The target was guanyl-specific ribonuclease Sa: MRRAVQARWWLFIGLLLCLPPFAQARSHHSHVADAGPAISVADLPPEARTTWRLIRHGGDFPYRRDGVVFGNYEHVLPQRPRGYYHEYTVKTPGARDRGARRIVCGVVPECYYTDNHYRTFRRIEE

The starting binder was an antibody Fv, its heavy (H:) and light (L:) chains each numbered sequentially: VH: EVQLVESGGGLVQPGGSLRLSCAASEFTVSNYAMSWVRQAPGKGLEWVSVITERGLIGYADSVKGRFTISRDNSKNTLYLQMNSLRAEDTGVYYCARIDGQVLDYWGQGTLVTVSS VL: DIQMTQSPSSLSASVGDRVTITCQASQDIDYSVNWYQQKPGKAPKLLIFDASSLETGVPSRFSASGSGTDFTFTISSLQPEDIATYYCHQGYDLIFTFGQGTRLEIK

Predicted structure:
């Protein structure tokens, strides 16, 4: 259920539109590339490409925690209101658990790939 | 399967020290956020400390300045150094792995008793 | 710190009963509530995450709902193996606060 998050998000958007230039300057400091070098979709591991396609086009995600909010507690990704980022598991071949691979997205196509459990991210580019 | 095994608990006098260890298997401790959570006898769960994937550290106010969380990548082990122990520190200490917003794997716990 | 106020602190119910446990957060935490089961002498185990989603292998008699500040955990038909203490937990920030727990007994 995401109605409370969406309502809070829209309220924040409305407030930002009414705020002075200082608030807009703060929004412009939300940087695109706090993560390392970008990675193209073609260069993603096959399992990551599969997850990326599910995110873009819809479908059944294989892990129960797929689509939950990513908290960005360490601010590795650009700072956004809580609820902006959602995470998805990328299958690690041979792993019995979720493994360490994730794709984290804000508003599609803004997505980031990690293979080391949120320690570092690479922006995914088409 | 992922396993966490705590050790190092025991009986200690007030003002004493203990070091708890949490040996991890089937994942690399330094790649995950990890937490210590304790439980006094007959009481609820109390968060004690966290170390994040990138090494940010947090402590509960009740232990700040006395406890130190750390990890040793060569031994794949999480530690809790406990100094200046008090009677109210008595309890079972669990280590737990953090995956996103949840504590997905827990150890069996190790008992710490602080008593004269 | 975000406080999680859980009630009741203890509960006694018969097999087959519907059991309800509530948890209130001291601030809006959206859907960032998880529920854990701790059977006597055992470590806690994750049952429910993201306010309402069941973890793998958790029986369908367990459910939960809520958002913002008010959260509810339900066992639709209590079974003997459900004797445990249940905890809500907020995952909104890194200070992972738990509710006080609800000790559930069969009778």
């Amino acid at each position: 259920m995401r109605r409370a998050v969406q309502a809070r998000w829209w309220l924040f958007i409305g407030l930002l539109l009414c705020l002075p230039p200082f608030a807009q300057a703060r929004s412009h400091h939300s940087h695109v590339a706090d993560a390392g070098p970008a990675i193209s979709v073609a260069d993603l591991p096959p399992e990551a490409r599969t997850t990326w396609r599910l995110i873009r086009h819809g479908g059944d995600f294989p892990y129960r925690r797929d689509g939950v909010v990513f908290g960005n507690y360490e601010h590795v990704l650009p700072q956004r209101p809580r609820g902006y980022y959602h995470e998805y598991t990328v299958k690690t071949p041979g792993a019995r658990d979720r493994g360490a691979r994730r794709i984290v997205c804000g508003v599609v196509p803004e997505c980031y790939y990690t293979d080391n459990h949120y320690r570092t991210f690479r922006r995914i580019e088409e | 399967e992922v396993q966490l095994v705590e050790s190092g608990g025991g009986l200690v006098q007030p003002g004493g020290s203990l070091r708890l260890s949490c040996a991890a298997s089937e994942f690399t401790v330094s790649n995950y956020a990890m937490s210590w959570v304790r439980q006094a006898p007959g009481k609820g769960l109390e968060w004690v400390s966290v170390i994040t994937e990138r090494g940010l550290i947090g402590y509960a106010d009740s232990v700040k300045g006395r406890f130190t969380i750390s990890r040793d990548n060569s031994k794949n082990t999480l530690y809790l150094q406990m100094n200046s122990l008090r009677a109210e520190d008595t309890g079972v200490y669990y280590c737990a792995r953090i995956d996103g917003q949840v504590l997905d794997y827990w150890g069996q716990g190790t008992l710490v008793t602080v008593s004269s | 710190d975000i406080q999680m106020t859980q009630s009741p602190s203890s509960l006694s119910a018969s097999v087959g009963d519907r059991v309800t446990i509530t948890c209130q957060a001291s601030q809006d935490i959206d859907y960032s509530v998880n529920w854990y089961q701790q059977k006597p002498g055992k470590a806690p185990k994750l049952l429910i995450f993201d306010a309402s989603s069941l973890e793998t292998g958790v029986p369908s008699r367990f459910s939960a709902s809520g958002s913002g500040t008010d959260f509810t955990f339900t066992i639709s038909s209590l079974q003997p193996e459900d004797i445990a203490t249940y905890y809500c937990h907020q995952g909104y920030d890194l200070i992972f606060t738990f509710g006080q727990g609800t000790r559930l007994e069969i009778k």

All structures, and all verdicts on whether a replacement strengthened, weakened or preserved binding, came from computation rather than measurement.

Trial 1 made the replacement L:Y92→L in CDR-L3 and was predicted to impair binding. The tyrosine had rested against target R82 and hydrogen-bonded to it through the backbone. Leucine kept the packing but lost that bond, and R82 also lost its hydrogen bonds to H:Q101 and L:S32 and its salt bridge to L:D30. The cost probably lay in the unravelling of this polar network. The starting design remained the incumbent.

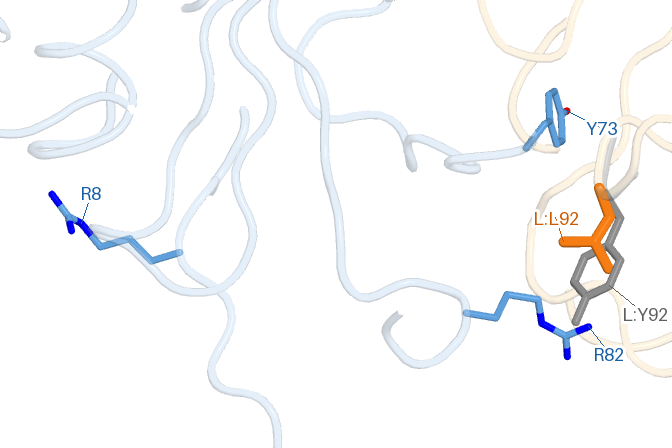
L:Y92→L is shown with the old side chain in gray, the new one in orange, and target R8, Y73 and R82 in blue. In every panel, a dashed line is a polar contact in that particular model; the text follows the consensus of the predictions, so the two can differ.

Trial 2 combined H:S30→R in CDR-H1 with H:Q101→E in CDR-H3, and the pair ranked better. The glutamine had hydrogen-bonded to target R82 and the backbone of target V69; glutamate instead formed a salt bridge with R82, which gave up its bridge to L:D30. At H:30, a backbone hydrogen bond to target R119 gave way to arginine lying against arginine, despite the like charges.

As the pose shifted, H:N31 gained contacts with target N116 and H117, and framework H:R71 no longer sat close to target R119. The new salt bridge looked the likelier benefit, but neither replacement was tested alone. Both were carried forward.

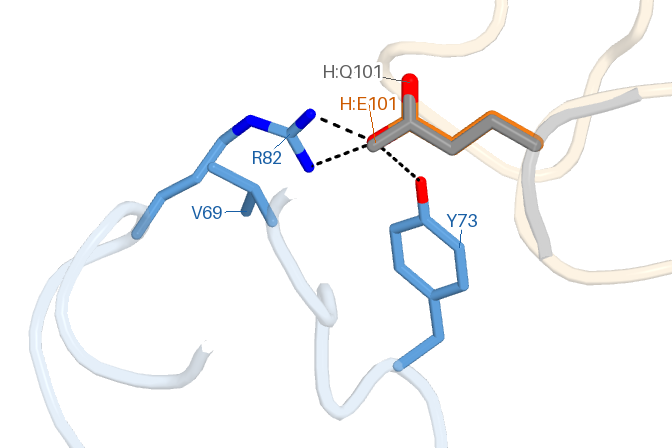
H:Q101→E is shown with target V69, Y73 and R82, the old binder superimposed on the new pose.

Trial 3, H:N31→D in CDR-H1, was predicted to be tolerated, with no gain. The asparagine had leaned on target N116 and R119. Aspartate exchanged that packing for a salt bridge to R119 and kept the backbone hydrogen bond to target H117. The pose moved, however, and H:E53 lost its backbone hydrogen bond to R119, so one interaction may simply have paid for the other. The incumbent kept its asparagine.

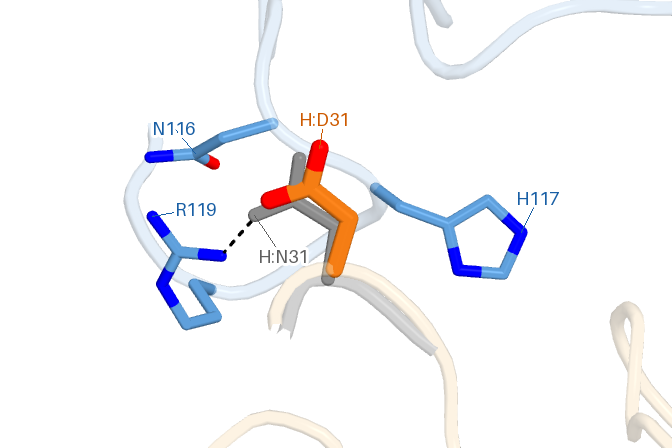
H:N31→D is shown beside target N116, H117 and R119, with the old binder laid over the new pose.

Trial 4 paired H:E53→I in CDR-H2 with L:Y92→F, for a predicted loss. Isoleucine lay against target Y118 and R119 and removed a close approach of like charges with target E74, but it could not reproduce the glutamate's hydrogen bond to target H117. Phenylalanine met target R82 much as tyrosine had.

In the shifted pose, target R119 gained hydrogen bonds with H:R30 and H:N31 but came near the positive H:R71, and H:Y32 lost its bond to the backbone of target G99. The contacts cast more suspicion on the isoleucine, although the two effects could not be separated. Neither replacement was kept.

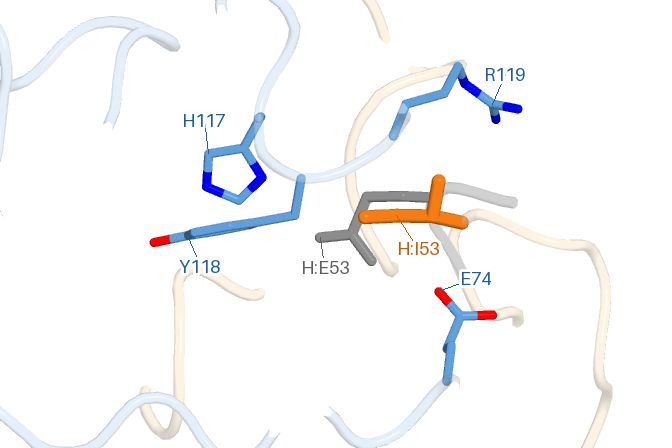
H:E53→I is shown among target E74, H117, Y118 and R119.

Trial 5 changed two neighbours in CDR-H2, H:G55→R and H:L56→V, and ranked worse than the incumbent. Both positions only grazed target E74, before and after, so the contacts did not explain the result. Losing a flexible glycine or adding a β-branched valine might have strained the loop. Both replacements were dropped.

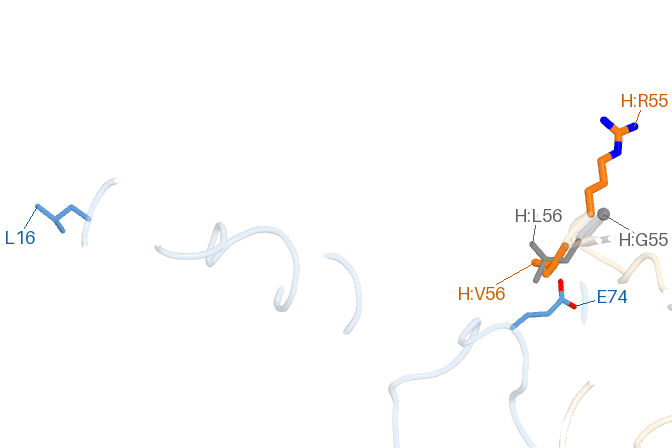
H:G55→R and H:L56→V are shown with target L16 and E74.

In trial 6, the framework replacement L:F49→W was predicted to be damaging. Tryptophan covered the same target residues as phenylalanine: R64, R65 and V68. Yet the pose shifted, taking L:D50 off V68 and breaking the backbone hydrogen bond between H:E53 and target R119, while H:R54 came to touch target D34. The larger ring seemed to displace its surroundings without finding new partners, and phenylalanine stayed.

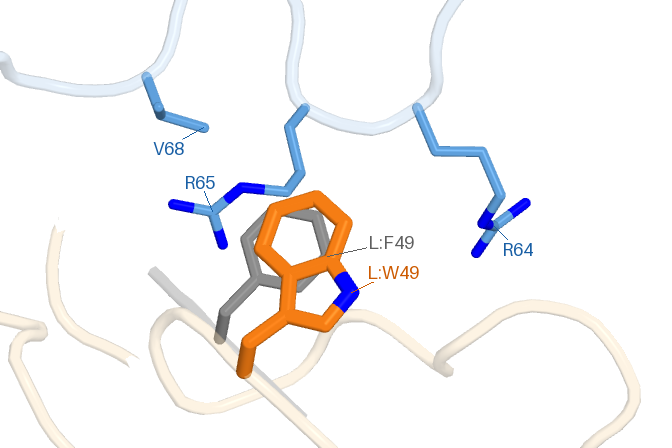
L:F49→W is shown against target R64, R65 and V68.

Trial 7 reversed a charge with H:E53→K and ranked far worse. The glutamate had hydrogen-bonded to target H117 and held target R119 through both packing and a backbone bond. With lysine, the complex could not be modelled reliably, leaving no new contacts to interpret. Nearby target E74 might have seemed to invite a positive charge, but keeping the H117 bond and avoiding repulsion from R119 plausibly mattered more. Isoleucine had also lacked that bond. The incumbent stood.

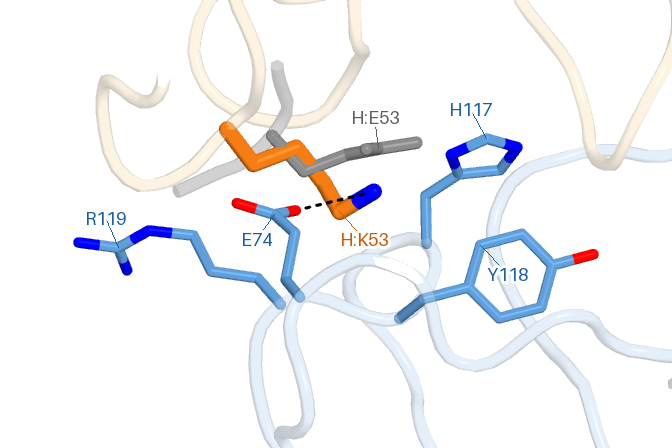
H:E53→K is shown with target E74, H117, Y118 and R119.

Trial 8, H:G100→N in CDR-H3, was predicted to improve binding. Glycine had scarcely reached target E87 and Y118. Asparagine packed against both, as well as target F70, and hydrogen-bonded to the target backbone at V69 and G71. With the accompanying shift in pose, H:D99 gained a hydrogen bond to Y118. The small amide apparently filled an unused space while satisfying the main-chain polar groups lining it. This design became the incumbent.

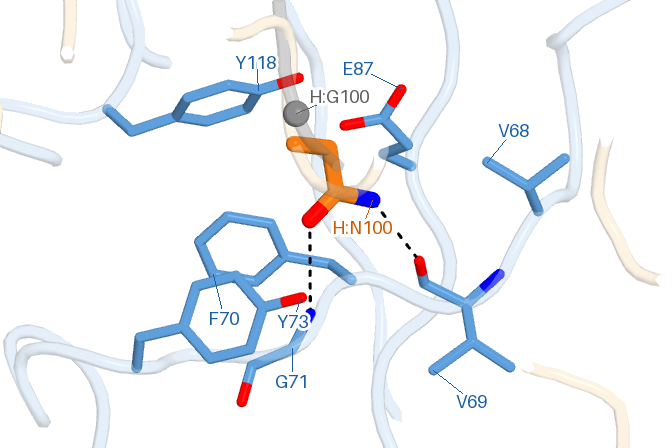
H:G100→N is shown among target V69, F70, G71, E87 and Y118.

Trial 9 brought together H:I57→T in CDR-H2 and L:Y31→K in CDR-L1, and left the ranking essentially unchanged. Neither position had a persistent contact with the target, whichever residue it held, which probably accounted for the indifference. Elsewhere, H:V102 slipped off target R65 at no evident net cost. The pair was not adopted.

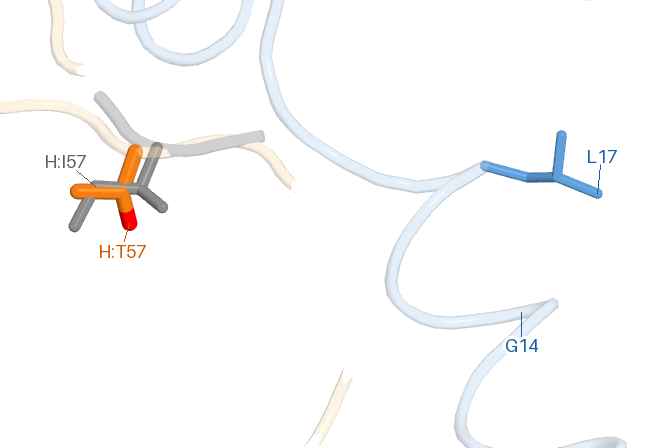
H:I57→T is shown with target G14 and L17.

Trial 10 put H:N31→D into the incumbent that now carried H:N100, where it was predicted to be harmless but no help. Aspartate stayed against target N116 and turned the packing on target R119 into a salt bridge. Once more H:E53 lost its backbone hydrogen bond to R119, suggesting the same even trade, and the replacement was set aside.

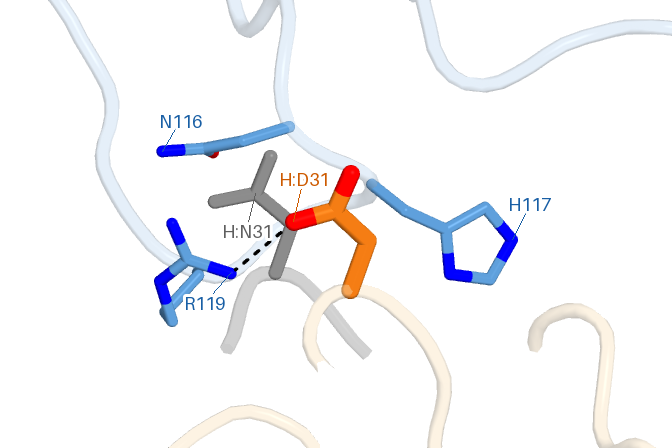
H:N31→D is shown next to target N116, H117 and R119.

With L:Y31→V, trial 11 gave neither a predicted gain nor a predicted loss. Valine, like tyrosine and lysine before it, found no lasting partner on the target. The pose shifted and a salt bridge between H:D104 and target R65 disappeared, which suggested that this bridge contributed little. Tyrosine was retained.

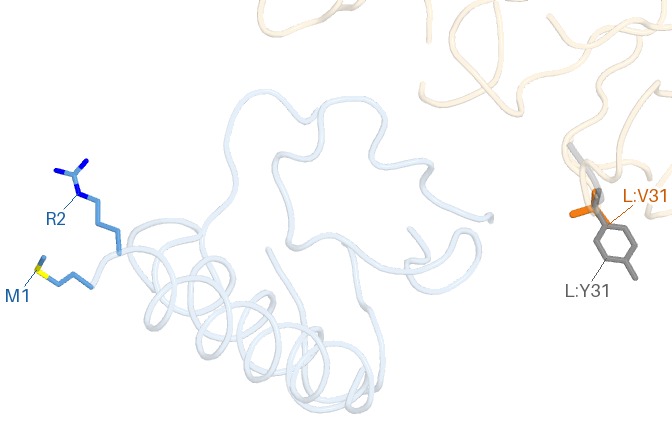
L:Y31→V is shown with target M1 and R2.

Trial 12, L:D93→S in CDR-L3, ranked about level with the incumbent. Aspartate and serine each only brushed target Y73, so the charge here appeared to matter little. The bridge from H:D104 to target R65 was again lost without a clear penalty. The serine was not carried forward.

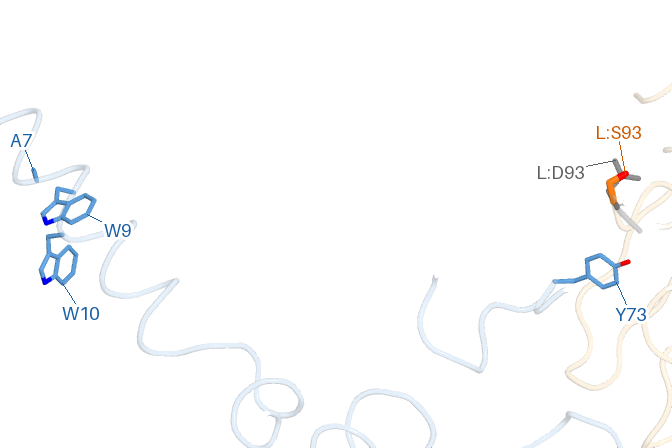
L:D93→S is shown with target A7, W9, W10 and Y73.

Trial 13 returned to L:Y92→L, and in this background it was predicted to be advantageous. Leucine lay against target R82 just as tyrosine had, but the pose shifted and the contacts around target Y73 were rearranged. Y73 lost a hydrogen bond to the backbone of L:G91, gained one to H:E53, and packed against both H:E53 and H:E101. Meanwhile H:Y32 parted from target A100.

The contrast with trial 1 probably reflected how R82 was held. There, leucine had cost it several polar contacts. Here the backbone bond from L:92 was already absent, and both the H:E101 salt bridge and the L:S32 hydrogen bond survived, so the gains at Y73 may have come cheaply. Leucine joined the incumbent.

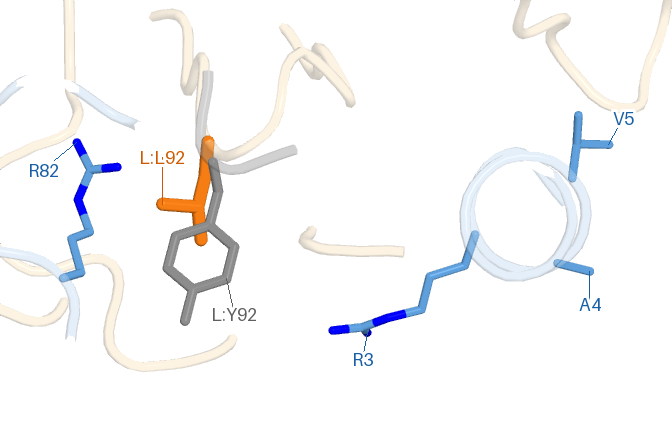
L:Y92→L is shown with target R3, A4, V5 and R82.

Trial 14 tested H:N31→D alongside the new leucine, and predicted binding stayed about the same. Aspartate kept the contact with target N116 and formed its salt bridge to target R119. Against that, H:E53 lost its backbone bond to R119 and H:R54 lost a salt bridge to target D34. The changes apparently cancelled, and the incumbent was left as it was.

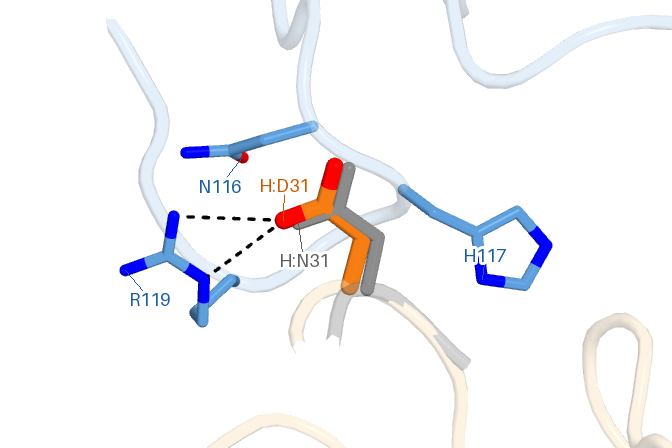
H:N31→D is shown with target N116, H117 and R119 around it.

The best design was therefore that of trial 13, carrying H:S30→R, H:G100→N, H:Q101→E and L:Y92→L. It ranked far better than the start, and its interface was predicted with confidence.

Its sequence was: VH: EVQLVESGGGLVQPGGSLRLSCAASEFTVRNYAMSWVRQAPGKGLEWVSVITERGLIGYADSVKGRFTISRDNSKNTLYLQMNSLRAEDTGVYYCARIDNEVLDYWGQGTLVTVSS VL: DIQMTQSPSSLSASVGDRVTITCQASQDIDYSVNWYQQKPGKAPKLLIFDASSLETGVPSRFSASGSGTDFTFTISSLQPEDIATYYCHQGLDLIFTFGQGTRLEIK

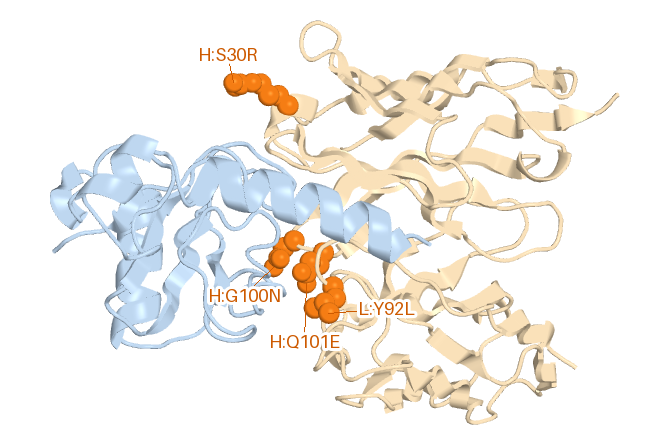
The whole final complex is shown with the target in pale blue, the binder in pale orange, and the side chains that differ from the start as orange spheres.

Overall, the predictions favored an acidic, polar CDR-H3 against this arginine-rich surface. H:D99, never varied, bridged target R65, R98 and R102, while H:R97 paired with target D97. The clearest single gain was a small amide at H:100, able to reach the target backbone at V69 and G71. Glutamate at H:101 suited target R82, though it was tested only together with arginine at H:30. Leucine at L:92 was favored once those three replacements were present, but not in the starting design.

Elsewhere, the models preferred glutamate at H:53, where it engaged target Y73, H117 and R119, and phenylalanine at L:49, over target R64, R65 and V68. They argued strongly against lysine at H:53, and also against tryptophan at L:49. The evidence against isoleucine at H:53, and against changing H:G55 and H:L56, came only from paired replacements. Little was predicted to come from altering the peripheral H:57, L:31 and L:93, or from an aspartate at H:31, whose salt bridge to target R119 always came at the expense of another bond to the same arginine.